# Side-chain swaps in a nanobody against a Kordiimonas DUF1203 domain-containing protein

Target sequence: MTFVVTGLDAGQFEHLYGLSDDELMAKGARAYVSDAHPGFPCRVQLKDMQPGSRVILLNYAHLDVPTPYNSKHAIFVTDGAVTQTPEPGQVPEILKIRQLVSLRAFDAAHMMVDARVVAGNETADIVRSLFADQQVSYIHAHTAGRGCYLARIDRA

Starting nanobody, numbered sequentially like the target: QVQLVESGGGLVQPGGSLRLSCAASGFTLSGHSMSWVRQAPGEGFEWVSSIGFEEDTYDGDSAKGRFTTSRDDAKNTLYLQMSNLQPEDTGVYYCATGGSEGDVEKYGSWGQGTQVTVSS

The predicted pose of the binder on its target:
Amino acid sequence: MTFVVTGLDAGQFEHLYGLSDDELMAKGARAYVSDAHPGFPCRVQLKDMQPGSRVILLNYAHLDVPTPYNSKHAIFVTDGAVTQTPEPGQVPEILKIRQLVSLRAFDAAHMMVDARVVAGNETADIVRSLFADQQVSYIHAHTAGRGCYLARIDRA
Amino acid sequence: QVQLVESGGGLVQPGGSLRLSCAASGFTLSGHSMSWVRQAPGEGFEWVSSIGFEEDTYDGDSAKGRFTTSRDDAKNTLYLQMSNLQPEDTGVYYCATGGSEGDVEKYGSWGQGTQVTVSS
């Protein structure tokens, strides 16, 4: 069986690109210049940006559903990010590079039915294991400590 | 004007514990990646661990399972809790801004360091 990891579409964020720090602040966002790698995972480009990149921190509703799991969290998007489309079975850098990643499995009613915290380089194997349970509809990947949303994973 | 001051080092027996502190002034820690780096006598710098803006702590092989990096934003202070210390952990411990594992030379501001000595 195969899976696909989906990044966020750049179109959702283009209204923030190129804005000044004050303009971003007025929209509830903040600009940073990355100073480490890893440490600044871009949810559009599905990778951690190299030091010196301008990144935008914003609140994103990664699970906007009428269940107890409705949730949003702060995420980074690179200023000027371009949408990425990973191939089926490909685990992008944003997941592989993590020492730990939280994989949260949801059913079709948007209830969490399983979860694992694993090394980022084990993502493919654990995703396949989670999808072996037919009640699992999709998986969200999050950082293990702060719980920030990283990416969505579907069966391909 | 940016200043990092390490403290909490000292002499400890093998198997002991220490908690290092890094007090920051002139900037806000919460907006930066921070790292602990150490240098044994006569050796180069070894990256110990990092804590990022959004990233969990990112530990080097020497720290994994024994050291915990944390920060207290209200006190603008970075911490390294070290446990089960061994003689090979002896060295000067620095905190620094930045966090690329393989590129300690490109870190930003550095503290003066605090000595950790593990011996019986």

All structures and binding outcomes described here are computed predictions, not measurements.

## Phenylalanine in place of Gly98

Gly98, in the binder's CDR3, only grazes the target's Asp35 and Ala36. The swap gives a predicted loss. The variant has no reliable docked arrangement, possibly because a ring cannot fit where glycine lies beside this target loop.

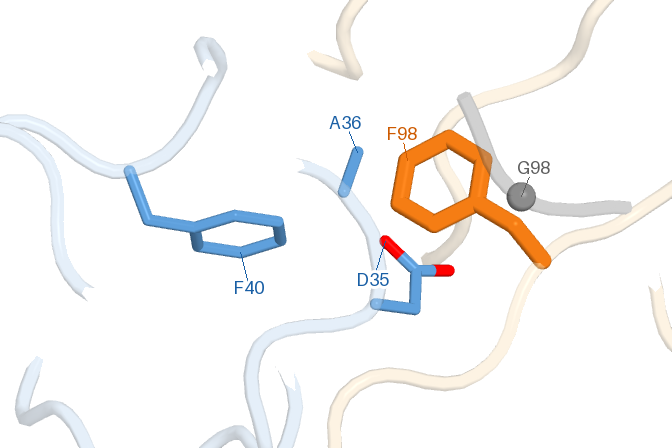
Phenylalanine (orange) in place of Gly98 (gray), overlaid on the parent's pose, with target Asp35, Ala36 and Phe40 (blue). These views use one predicted model apiece and draw its polar contacts as dashes; the text goes by what most predictions agree on, which may be fewer bonds.

## Alanine in place of Glu55

In CDR2, Glu55 rests against target Gly39 and Arg98, forming a salt bridge with the arginine but lying near the like-charged Asp48. A predicted gain follows, and this variant becomes the parent sequence.

Ala55 merely brushes target Arg146. Binder Glu54 gains a backbone hydrogen bond to Arg146 and binder Thr57 bonds to target Gln99, while binder Ser33 loses its bonds to target Asp35. Relief of the repulsion, together with these rearrangements, may outweigh the lost salt bridge.

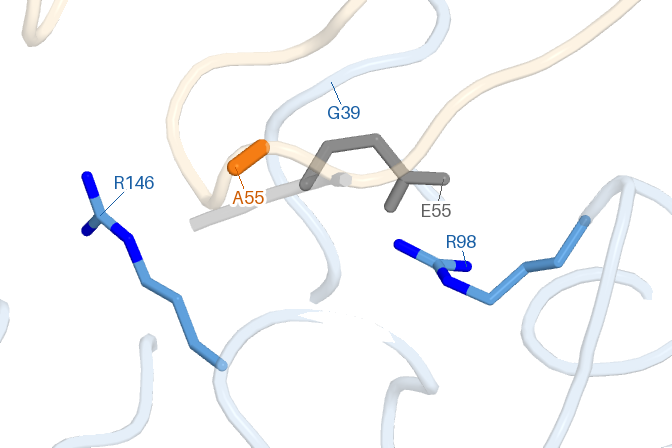
Alanine in place of Glu55, with target Gly39, Arg98 and Arg146.

## Isoleucine in place of Tyr58

Tyr58 of CDR2 lies against the target's Pro38, Gly39, Ile97 and Arg98, and hydrogen-bonds to Asp48 and Arg98. The predicted loss is large. No dependable complex emerges, suggesting that a short, branched side chain cannot cover the surface the ring occupies.

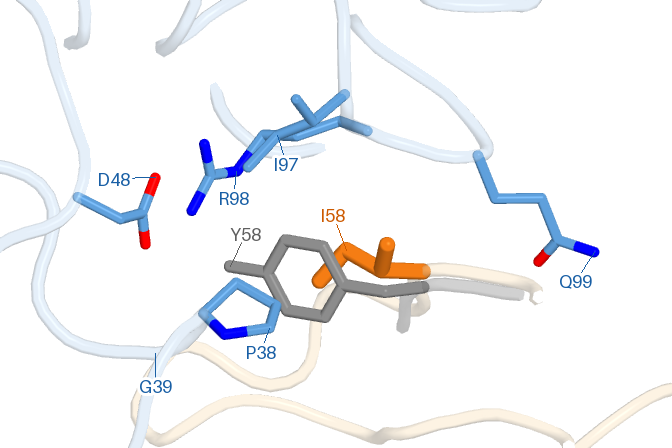
Isoleucine in place of Tyr58, with target Pro38, Gly39, Asp48, Ile97, Arg98 and Gln99.

## Glycine in place of Glu101

The backbone of CDR3's Glu101 hydrogen-bonds to that of target His37. This variant shows a predicted loss. Gly101 hardly meets His37, and binder Thr57 loses its backbone bond to target Gln99, although binder Ser33 regains its bonds to target Asp35. Glycine's flexibility may loosen the backbone pairing.

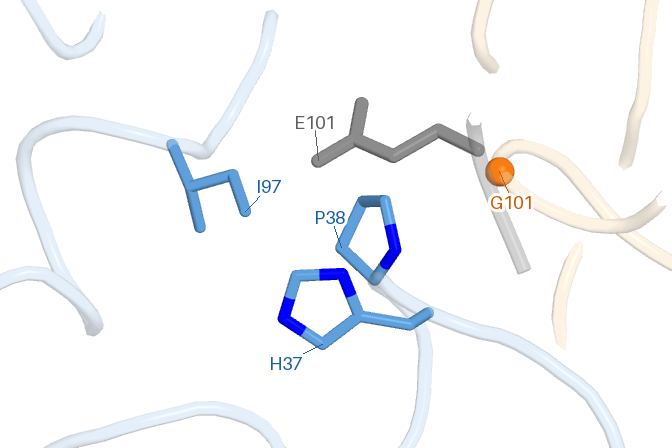
Glycine in place of Glu101, with target His37, Pro38 and Ile97.

## Tyrosine in place of Ser33

Ser33, in CDR1, makes light contact with target Asp35, Ala36, Pro38, Gly39 and Phe40. Tyrosine brings a large predicted loss. The variant cannot be placed on the target with confidence, probably because the surrounding loop leaves too little room for a ring.

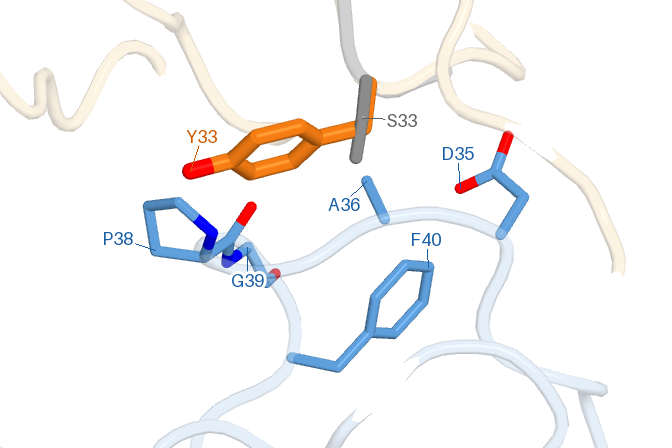
Tyrosine in place of Ser33, overlaid on the parent's pose, with target Asp35, Ala36, Pro38, Gly39 and Phe40.

## Phenylalanine in place of Ser100

Ser100 of CDR3 sits against target Pro51. The outcome is a predicted loss. Phe100 keeps that contact and adds target Ala36, but CDR2 changes its grip. Among gains and losses there, Thr57 gives up its backbone bond to target Gln99 and Tyr58 leaves target Gly39. The added bulk may displace the binder enough to cancel any benefit.

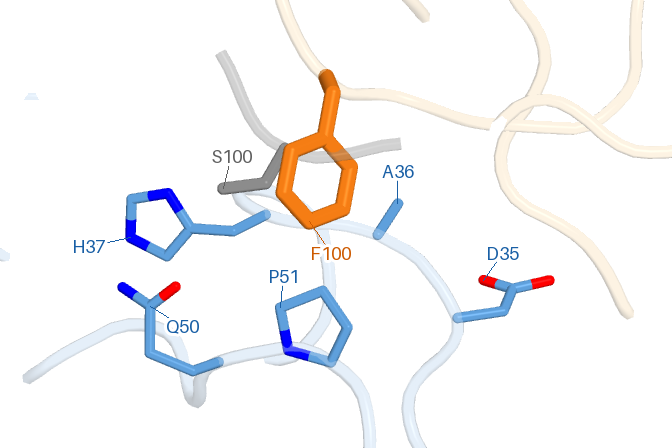
Phenylalanine in place of Ser100, with target Asp35, Ala36, His37, Gln50 and Pro51.

## Leucine in place of Tyr58

The parent's Tyr58 spans target Pro38, Gly39, Ile97 and Arg98, with hydrogen bonds to Asp48 and Arg98. Leucine produces a large predicted loss. As with isoleucine, no trustworthy binding mode appears, so hydrophobicity alone seems insufficient here.

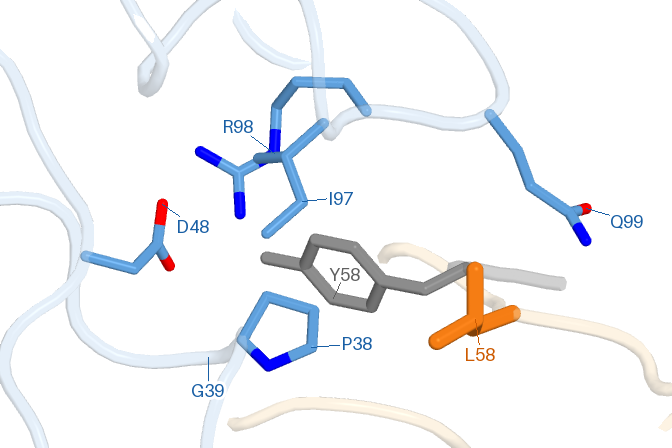
Leucine in place of Tyr58, with target Pro38, Gly39, Asp48, Ile97, Arg98 and Gln99.

## Phenylalanine in place of Tyr58

This swap removes only the hydroxyl from the binder ring that covers target Pro38, Gly39, Ile97 and Arg98. It yields a predicted gain and is carried forward.

Phe58 retains all four packing partners without the hydrogen bonds to Asp48 and Arg98. Binder Ser33 again bonds to target Asp35, and the backbone bond to target Arg146 passes from binder Glu54 to Phe53. Taken together, the swaps at this position suggest that the flat ring matters and the hydroxyl is dispensable, perhaps because its bonds do not repay the cost of shedding water.

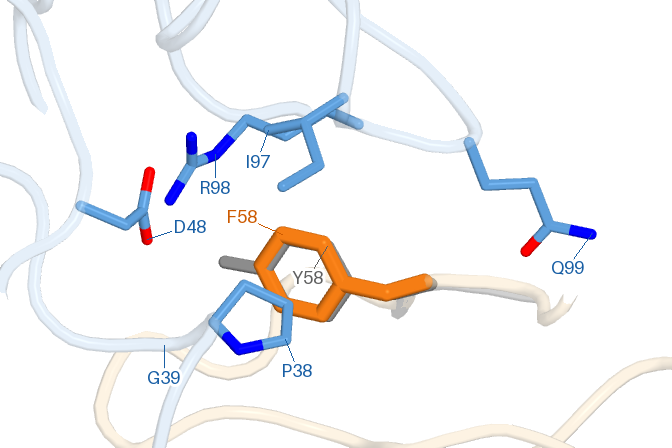
Phenylalanine in place of Tyr58, with target Pro38, Gly39, Asp48, Ile97, Arg98 and Gln99.

## Alanine in place of Ser33 and lysine in place of Gly108

Binder Ser33 now hydrogen-bonds to target Asp35, whereas Gly108 in CDR3 has no persistent target contact. Together the swaps give a predicted gain, and both enter the parent sequence.

Ala33 bonds to Asp35 through its backbone and nestles against target Ala36 and Phe40, while Lys108 still has no lasting partner. Binder His32 also engages Asp35, and binder Ser50 meets target Pro38. A methyl group plausibly suits this tight, partly nonpolar site, but neither swap is tested alone, so neither can be credited.

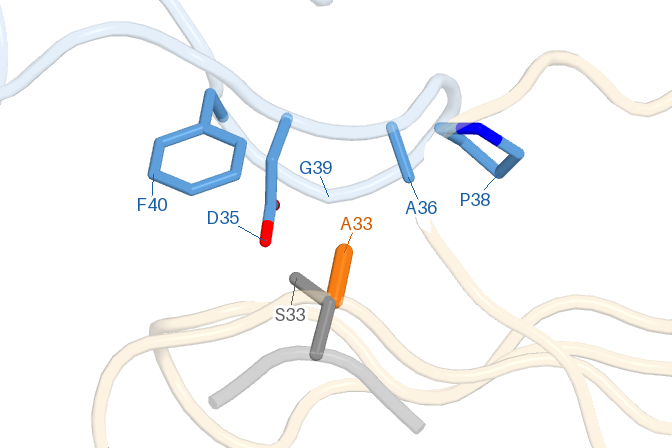
Alanine in place of Ser33, with target Asp35, Ala36, Pro38, Gly39 and Phe40.

## Valine in place of Gly31

Gly31 of CDR1 has just a glancing contact with target Phe40. Valine registers a predicted gain and is kept. Val31 packs against target Tyr32, a strand residue, although binder Glu101 stops packing on target His37. The likely benefit is a small hydrophobic contact that glycine cannot supply.

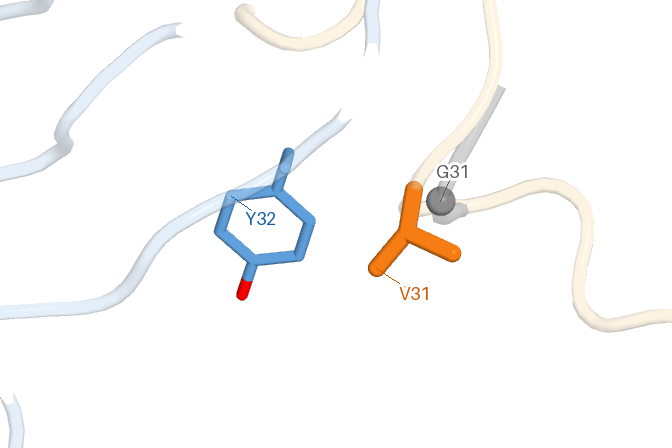
Valine in place of Gly31, with target Tyr32.

## Glycine in place of Phe53

Phe53, in CDR2, sits among the target's Tyr32, Phe40, Leu57 and Phe76 and shares a backbone hydrogen bond with Gly39. Removing the ring causes a large predicted loss. Gly53 keeps only the backbone bond, and binder Thr57 loses its backbone pairing with target Gln99. The ring appears to anchor CDR2 in this hydrophobic cluster.

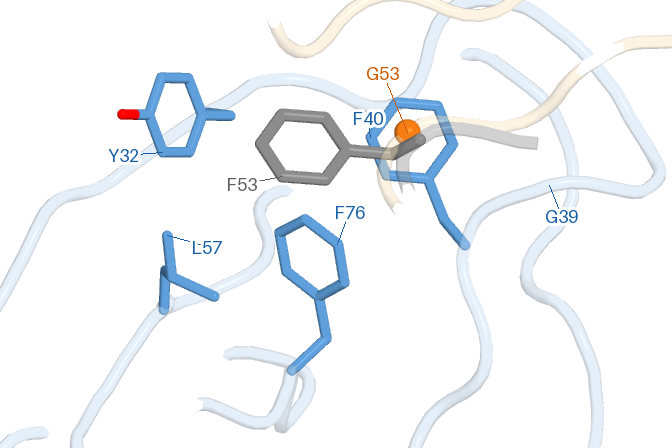
Glycine in place of Phe53, with target Tyr32, Gly39, Phe40, Leu57 and Phe76.

## Asparagine in place of Asp59

Asp59 of CDR2 touches and hydrogen-bonds to target Gln99. Predicted binding is essentially unchanged, and the parent sequence stands. Asn59 only skims Gln99, suggesting that neither the charge nor this bond contributes much.

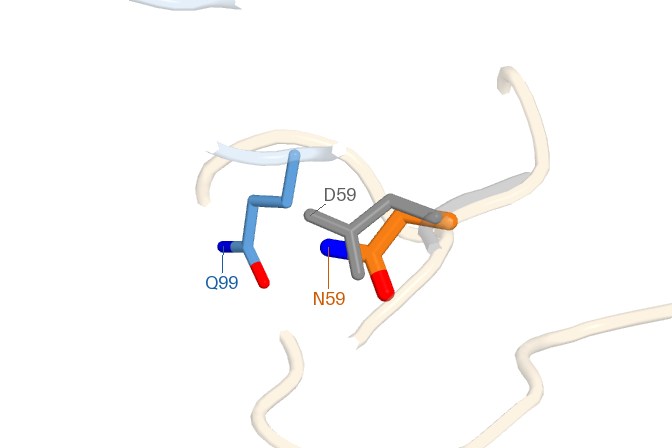
Asparagine in place of Asp59, with target Gln99.

## Serine in place of Asp56

In CDR2, Asp56 contacts target Thr143 and Arg98 and forms a salt bridge with the latter. A large predicted loss results. The serine variant lacks a credible docked structure. With binder Glu55 already replaced, Asp56 may be a necessary charge partner for Arg98.

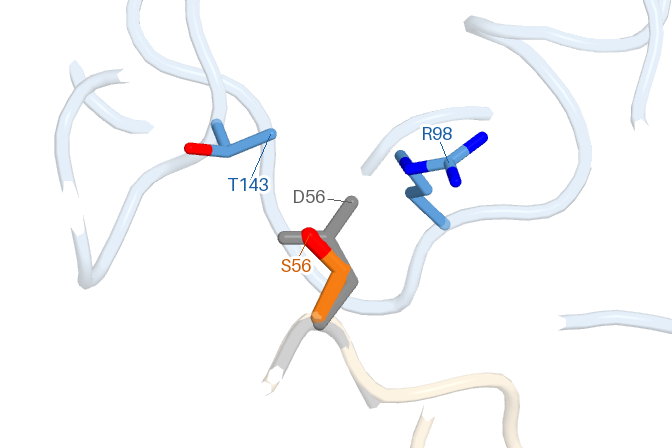
Serine in place of Asp56, overlaid on the parent's pose, with target Arg98 and Thr143.

## Aspartate in place of Glu54

Glu54 of CDR2 runs along target Pro41, Phe76 and Cys148 and forms a salt bridge with Arg43. Shortening it leads to a predicted loss. Asp54 makes only faint contact with target Arg43, Thr143 and Arg146. The charge is unchanged, so glutamate's extra methylene probably supplies both packing and reach.

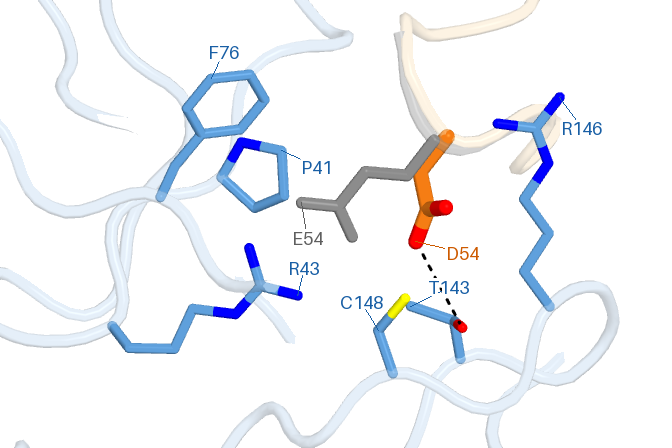
Aspartate in place of Glu54, with target Pro41, Arg43, Phe76, Thr143, Arg146 and Cys148.

## Tyrosine in place of His32 and phenylalanine in place of Glu101

His32 in CDR1 packs against and hydrogen-bonds to target Asp35. Glu101 in CDR3 touches target Pro38 and bonds to His37 through both backbone and side chain. The pair incurs a large predicted loss.

Both new rings make contact, and Phe101 keeps the backbone bond, but the other hydrogen bonds from these positions disappear. Binder Val31 leaves target Tyr32, and binder Ala33 loses its hold on target Asp35 and Ala36. Added bulk may unseat CDR1, though the two swaps' effects cannot be separated.

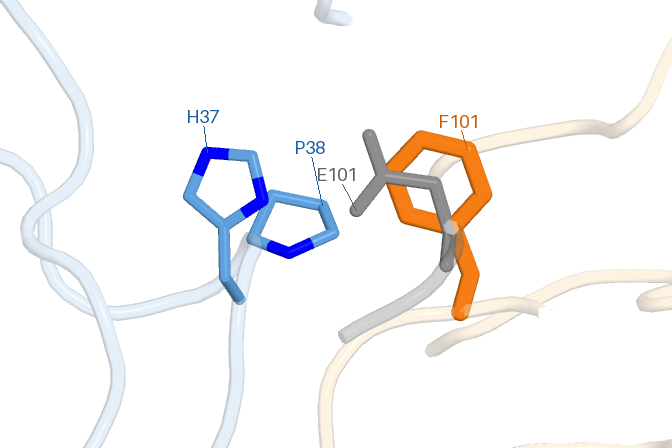
Phenylalanine in place of Glu101, with target His37 and Pro38.

## The final design and what the target favors

The best design carries Val31, Ala33, Ala55, Phe58 and Lys108. It has a confidently modelled interface and a large predicted gain over the starting nanobody.

Final sequence: QVQLVESGGGLVQPGGSLRLSCAASGFTLSVHAMSWVRQAPGEGFEWVSSIGFEADTFDGDSAKGRFTTSRDDAKNTLYLQMSNLQPEDTGVYYCATGGSEGDVEKYKSWGQGTQVTVSS

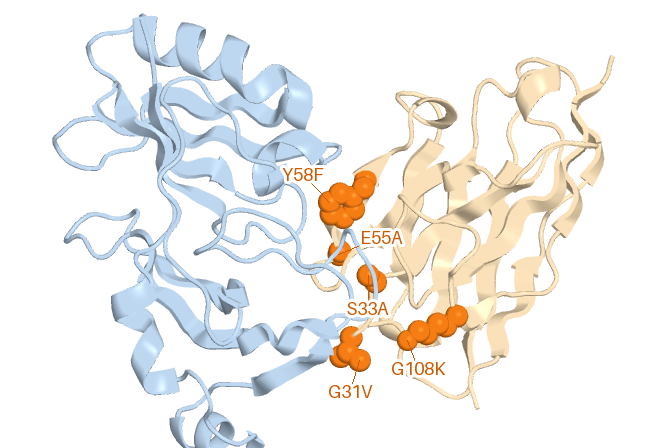
The final complex, with the target in pale blue, the binder in pale orange and side chains that differ from the start as orange spheres.

The predictions favor an interface built on CDR2. Binder position 53 calls for a large hydrophobic side chain, here phenylalanine, against target Tyr32, Phe40, Leu57 and Phe76. Position 58 calls for an aromatic ring, preferably phenylalanine, across target Pro38, Gly39, Ile97 and Arg98. Acidic residues are favored where they reach target arginines: glutamate at 54 for Arg43 and aspartate at 56 for Arg98. Position 55, where glutamate approaches target Asp48, does better as alanine, and 59 tolerates asparagine.

Along the target loop from Asp35 to Phe40, the models favor close backbone pairing, with a small residue at binder position 33, glycine at 98, and His32 and Glu101 retained. Valine at 31 adds packing on target Tyr32. The swaps to avoid are rings at binder positions 33, 98 or 100, rings at 32 and 101 together, branched aliphatic residues at 58, and shorter side chains at 53, 54, 56 or 101.